A binder for this ADP ribosyltransferase domain-containing protein from Burkholderiales faces a chemically mixed site: nonpolar side chains lie among hydroxyls, histidines and charges, and any polar group it covers needs a partner to make up for lost water.

Target: MTPMTLPLVDIYPLVYEPFDRFAAVRDSTEMLPLLPAVEVGFVIHDPLNHAHRAVNLHNNLLPSLIEAKLSALRSFKAARAEMPRLQDIPAIYEYRNSYPHYDAARVDTEMATYGRPLHPGQVLFHGGEYPRDSTGRPLTGFTRSEVFSTSLCAQVAATHSSYHTPKDVWVVRIASGSTTQAIVFGYKGQTLGHEKEVLLAKNVQFTLRGIHSDGEYTLYEVDAL

Starting minibinder, 63 residues: MEDERRRYYRQNIRRAARVAAIFLARGPSAKERRFLFYMIRNYLDEAYAYYKFGGPSARLYAR

Predicted structure:
Amino acid sequence: MTPMTLPLVDIYPLVYEPFDRFAAVRDSTEMLPLLPAVEVGFVIHDPLNHAHRAVNLHNNLLPSLIEAKLSALRSFKAARAEMPRLQDIPAIYEYRNSYPHYDAARVDTEMATYGRPLHPGQVLFHGGEYPRDSTGRPLTGFTRSEVFSTSLCAQVAATHSSYHTPKDVWVVRIASGSTTQAIVFGYKGQTLGHEKEVLLAKNVQFTLRGIHSDGEYTLYEVDAL
Amino acid sequence: MEDERRRYYRQNIRRAARVAAIFLARGPSAKERRFLFYMIRNYLDEAYAYYKFGGPSARLYAR
Repeated sequence: MTPMTLPLVDIYPLVYEPFDRFAAVRDSTEMLPLLPAVEVGFVIHDPLNHAHRAVNLHNNLLPSLIEAKLSALRSFKAARAEMPRLQDIPAIYEYRNSYPHYDAARVDTEMATYGRPLHPGQVLFHGGEYPRDSTGRPLTGFTRSEVFSTSLCAQVAATHSSYHTPKDVWVVRIASGSTTQAIVFGYKGQTLGHEKEVLLAKNVQFTLRGIHSDGEYTLYEVDAL
Repeated sequence: MEDERRRYYRQNIRRAARVAAIFLARGPSAKERRFLFYMIRNYLDEAYAYYKFGGPSARLYAR
């Protein structure tokens, strides 16, 4: 049986409306890392705007907006229902919990066994150095030979890239015709659920669509085939 | 190092509890309470990952 394509997990628009009750706690310096300091509402309509906002926010606002969206999103529930139990993917469990100590061949086998194709148009984010040629120019096309960890949340990607130089964030769109298989992890009741991870099987082909700057960050729009 | 990281993680739990108590005392709606719980959980999960790995998980940054 050919595995069925996962439904599109479309988190947009993301809508933030400030809560008056946050004003009551904003005087506590202990509170600021937990609660949004943003007192003006906004709407994120698209992935690039999501990434731009993420590299300028360093708190739990965007992850929380996404969890609120996912908690009510039938397509996410349907995608999650197609995923293996963690006990059925011990090598991927080890990859997540013991990186870089993992068995890549066994991870690849579990991805092939339990992975499902992503829907064309699916958006994902990654916080890692974008590949460059020997002259320092970003590659316009390349294949990733190993599994590729992504997140539904641009803030997760931005946070990971913030520890490195250069600070690169990838805005990934699954292209029409992609057979890329993935495992979509849960965000509650699972170890590392805050990452909102979507793990992609090896050998994803990337094509560069655009490059954007925002402060110290560079945003790379790519298609994944 | 282990004691310092464990103490830091406990401080984050206590901070989250204080935030929740202050916010809940203002009588939030069900939607607002749910949003708070998402923020608290994300904060604590991230703090746990730092406790466990000494930083963010490297696999999301791996090439």

The binder's first helix lies against target residues from R21 to L34. Its second helix runs from target F19 past S64 and E67 to H194, and its C-terminal loop reaches target H126, H160 and E195. Every complex here is a model, and every outcome is a prediction drawn from it rather than a measurement. Each candidate is made from, and compared with, the incumbent, the best design so far.

The first candidate combines L36F, Y38S and A62D, and predicted binding is much stronger. In the second helix, L36 has no steady partner, whereas F36 meets the nonpolar target residues F22 and L35. Binder Y38 lies across target S64, E67 and A68; the smaller serine hydrogen-bonds to S64 and E67. Loop position 62 touches target Y99 before and after. Better nonpolar cover and polar pairing plausibly both help, though their shares cannot be separated. All three replacements carry forward.

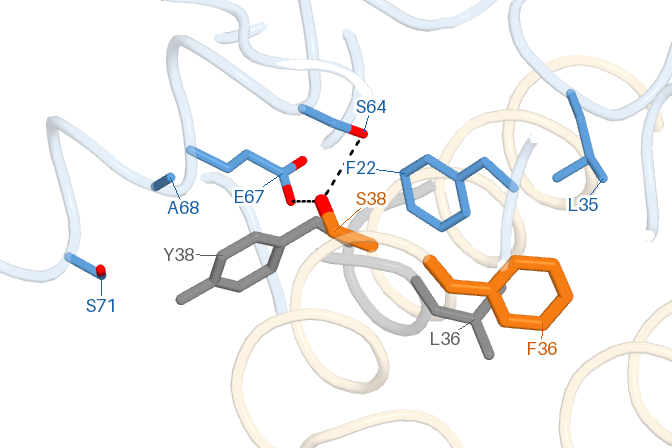
Y38S and L36F, with old side chains gray, new ones orange, and target residues including F22, L35, S64 and E67 blue. The close-ups each come from a single predicted structure, whose polar contacts are dashed; a bond that most other predictions lack is treated as absent in the text.

With L60F in the loop, predicted binding is essentially unchanged. Leucine sits against target S149, H160 and E195, with a backbone hydrogen bond to H126. Phenylalanine keeps these, adds a backbone bond to target G128, and reaches T150, S151, V156 and E197. The contacts do not explain why this brings no gain. The incumbent stays.

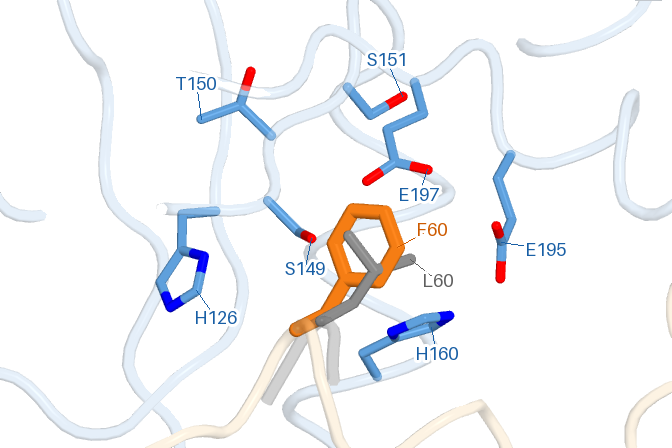
L60F among target H126, S149, H160, E195 and E197.

The candidate carrying Y8R and A58P ranks better. Position 8, in the first helix, has no steady target contact as either residue, and loop position 58 rests on target Y99 in both forms. Nearby, binder S57 gains a hydrogen bond to target E195, and binder L60 a backbone bond to target G127. Proline restricts the backbone and may hold the loop in a useful shape, although R8 could also contribute. This becomes the incumbent.

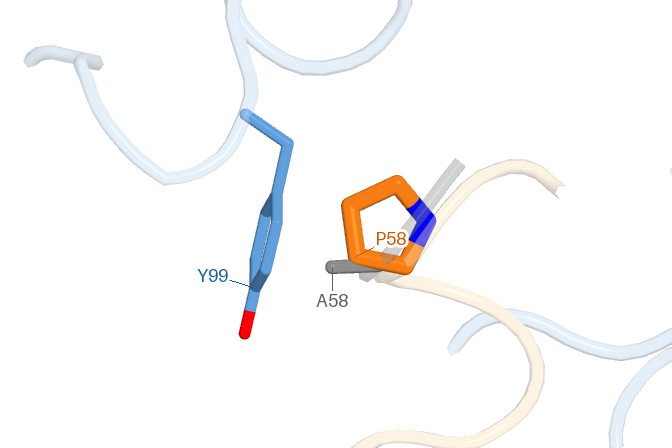
A58P beside target Y99.

F35E with R63Y makes the modelled interaction much weaker. In the second helix, F35 nestles among target F19, F22, L61, S64 and L65; glutamate retains only F19. At the binder's terminus, R63 hydrogen-bonds to target Y99 and R144, while tyrosine merely grazes E129, R144 and E146. A charge in a largely nonpolar pocket is a likely cost, possibly compounded by the lost terminal bonds. Neither replacement is kept.

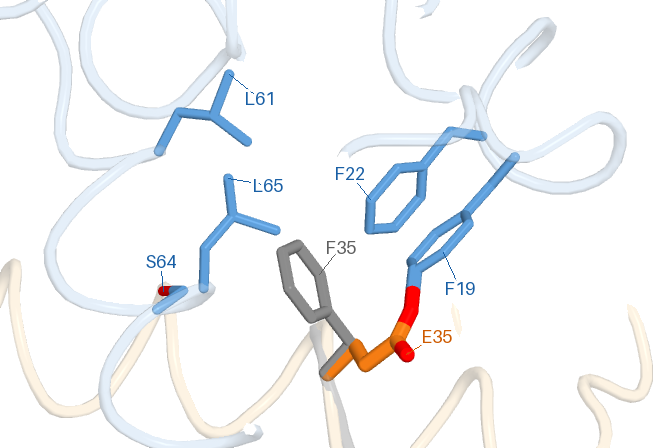
F35E with target F19, F22, L61, S64 and L65.

Y50V, late in the second helix, reduces predicted binding. Tyrosine both leans on target Y163 and hydrogen-bonds to it. Valine, short and without a hydroxyl, scarcely reaches it, which probably accounts for the decline, though first-helix contacts with target E30 and M31 also go. Y50 remains.

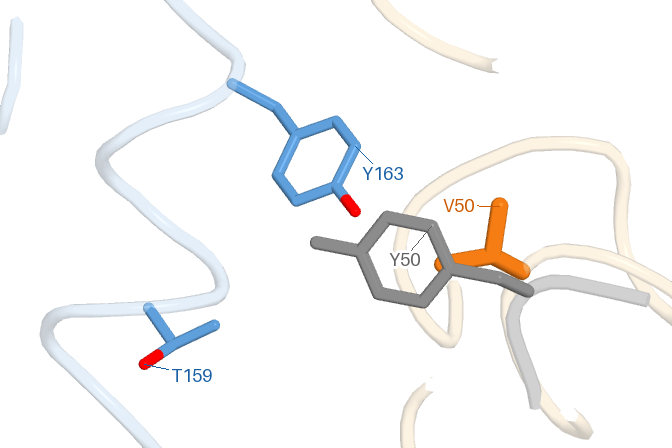
Y50V near target T159 and Y163.

Together, S38Q, E46R and R63Q rank far worse. Binder position 38 trades its hydrogen bonds to target S64 and E67 for contact with A68, and position 63 lets go of target Y99 and R144. Binder R46 keeps glutamate's contact with target H194 and adds a bond to N60. The losses apparently outweigh that addition, but no single replacement can be blamed, and the incumbent stands.

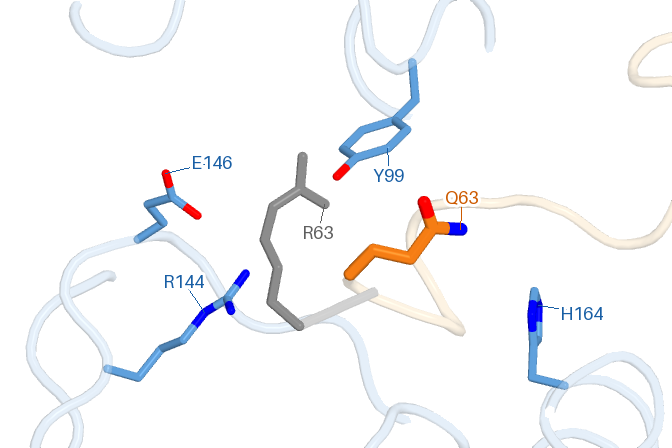
R63Q with target Y99, R144, E146 and H164.

For F53L plus S57T, predicted binding is weaker. At the end of the second helix, F53 covers target N97 and L192, while leucine only brushes L192. In the loop, threonine preserves serine's backbone bond to target H160 but not its bond to E195. Either the smaller nonpolar surface or the lost hydroxyl pairing could be responsible. Both replacements are dropped.

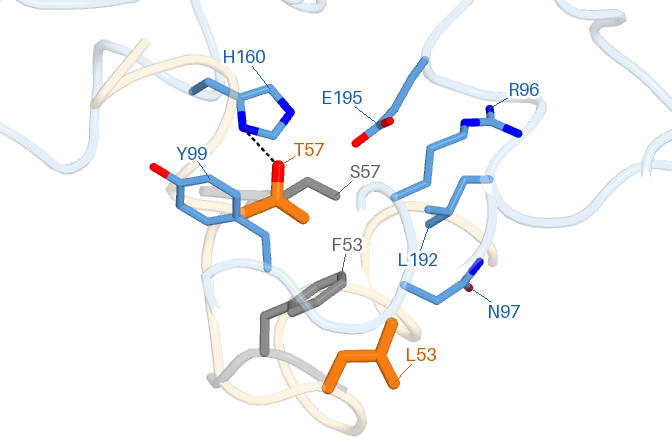
S57T and F53L with target N97, H160, L192 and E195.

Next come E32N and Y61L, and predicted binding is greatly reduced. E32, early in the second helix, lies against target F19 and R21; the shorter, neutral asparagine has no steady partner. Loop position 61 touches target H160 and H164 either way. First-helix contacts with target E30 and M31 also disappear, suggesting a wider shift in how the binder sits. The incumbent is retained.

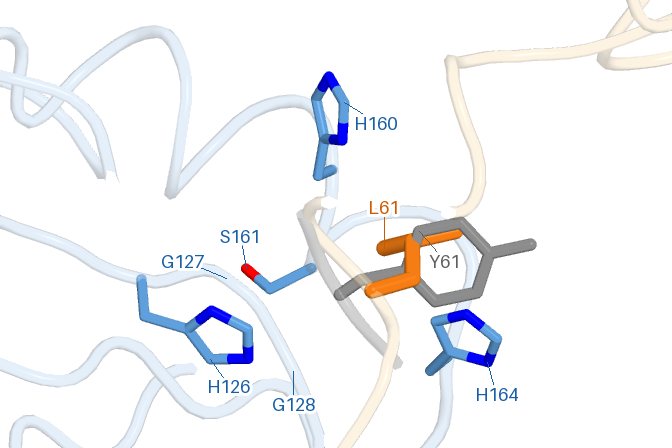
Y61L near target G127, G128, H160 and H164.

A candidate with R15Q, N42Q and P56Q ranks much worse. In the first helix, R15 loses its salt bridge to target E30, and glutamine touches target L32 instead. Midway along the second, N42 hydrogen-bonds to target S64, E67 and K196; the longer Q42 loses the E67 bond and contact with N60 and H194. Loop residue P56 rests against target H160 and Y163, which Q56 leaves. Any of these losses might matter, and nothing carries forward.

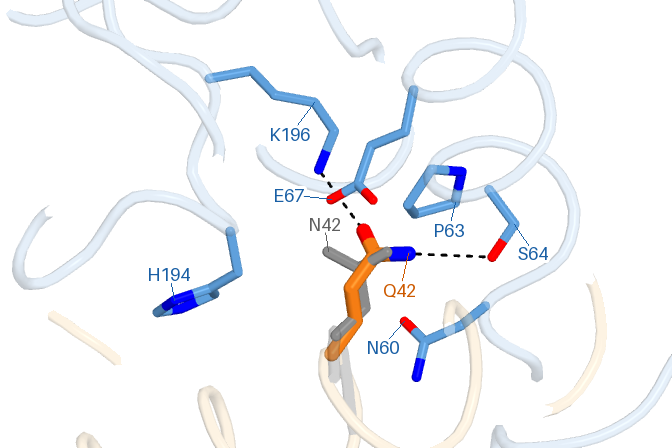
N42Q among target N60, S64, E67, H194 and K196.

With D45I alone, the modelled interaction gets much weaker. Both side chains touch target H194 from the second helix, but only aspartate hydrogen-bonds to its backbone. Isoleucine may leave that backbone group covered yet unpaired, and binder S57 also loses its bond to target H160. Aspartate stays.

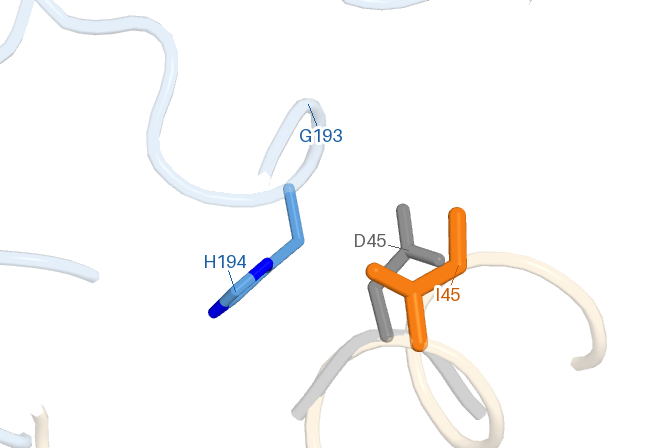
D45I beside target G193 and H194.

One position along, E46L leaves predicted binding about level. Glutamate and leucine both lie against target H194, suggesting that this contact needs no negative charge. The incumbent keeps E46.

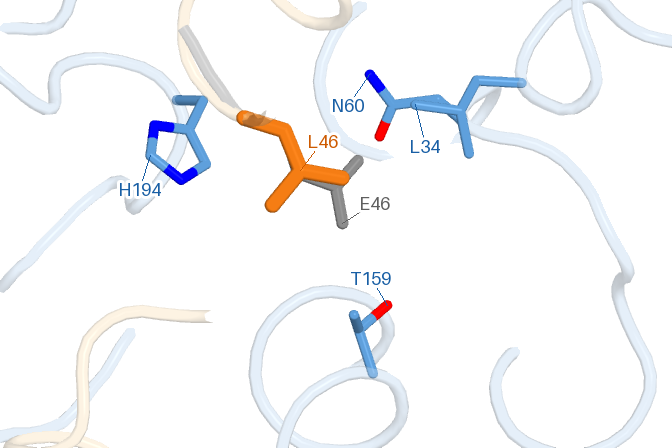
E46L with target L34, N60, T159 and H194.

R41F ranks worse. Arginine extends from the second helix to form a salt bridge with target E67. Phenylalanine cannot pair with a carboxylate and finds no lasting contact, so the missing bridge is the likely cause. R41 is retained.

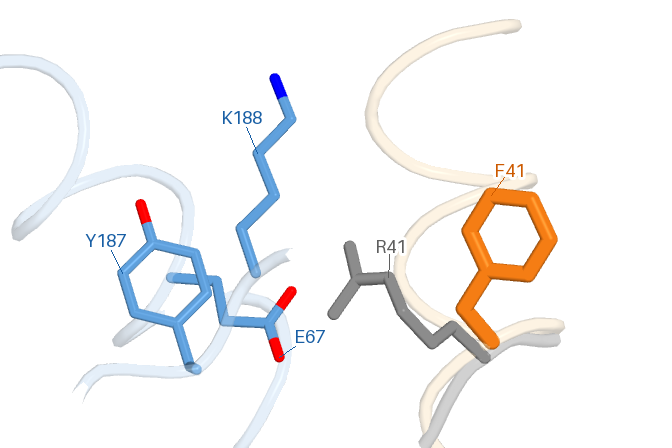
R41F near target E67, Y187 and K188.

When E32Y, R41Q and P56R are combined, predicted binding is far weaker. In the incumbent, E32 meets target F19 and R21, R41 pairs with target E67, and P56 touches target H160 and Y163. The candidate cannot be placed reliably on the target, so its contacts offer no explanation. It is set aside.

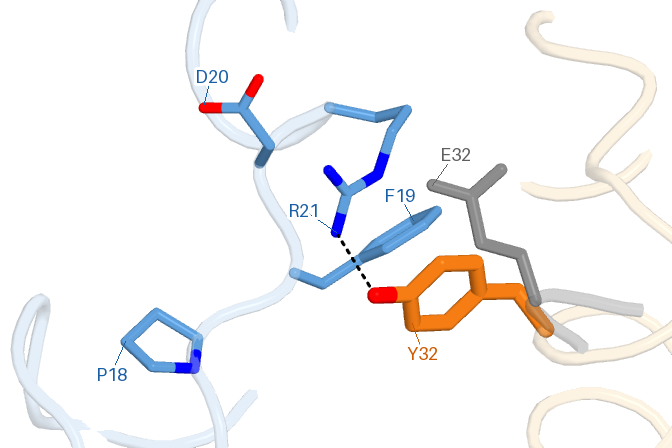
E32Y with target P18, F19, D20 and R21.

Pairing F36Y with R41L sharply reduces predicted binding. Binder position 36 leaves target F22 and L35 for F19, perhaps because a hydroxyl suits that nonpolar spot poorly. L41, like F41, gives up the bridge to target E67, and first-helix contacts with target E30 and M31 are lost too. The effects cannot be separated, and the incumbent holds.

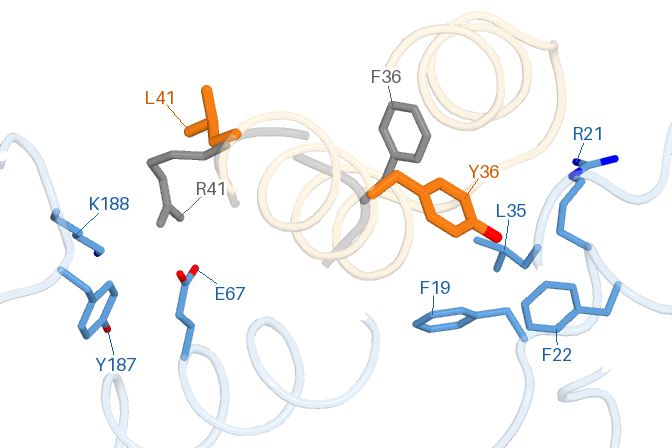
F36Y and R41L with target F19, F22, L35 and E67.

L60M improves predicted binding. Methionine keeps leucine's contacts with target S149, T150, H160 and E195 and the backbone bond to H126; it adds S151 and E197, while the backbone bond to G127 goes. Phenylalanine also reaches those added residues, in an earlier incumbent and without benefit, so reach alone seems insufficient. A flexible, unbranched chain may simply fit this pocket more comfortably. The replacement is kept.

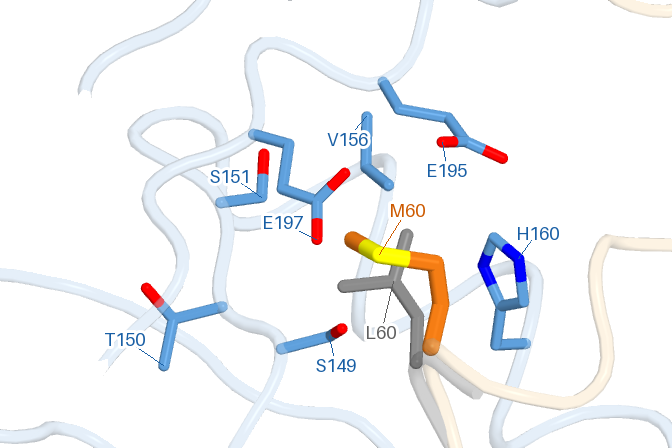
L60M among target S149, T150, S151, H160, E195 and E197.

This last incumbent is the best design overall. It carries Y8R, L36F, Y38S, A58P, L60M and A62D, and its predicted binding is much stronger than that of the start, with a confidently modelled interface.

Final sequence: MEDERRRRYRQNIRRAARVAAIFLARGPSAKERRFFFSMIRNYLDEAYAYYKFGGPSPRMYDR

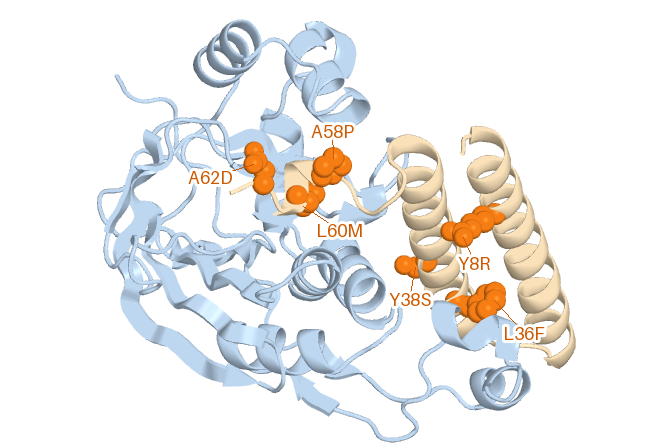
The final complex, with the target pale blue, the binder pale orange, and side chains that differ from the start as orange spheres.

Against this target, the predictions favor a second helix that changes chemistry along its length. It offers F35 and F36 to the nonpolar patch around target F22, then short polar S38 and N42 to target S64 and E67, although these preferences rest on combined replacements. Single replacements give firmer support to binder R41 opposite target E67, D45 at the backbone of target H194, and Y50 beside target Y163. Binder position 46 tolerates leucine.

In the loop, the predictions favor methionine at 60 and, less certainly, P56, S57, P58 and R63. Binder R15, E32 and F53 also appear worth keeping, again on combined evidence. The predictions disfavor charge or a hydroxyl in the nonpolar patch, longer side chains where short ones already hydrogen-bond, and nonpolar replacements that remove a salt bridge or a side-chain hydrogen bond.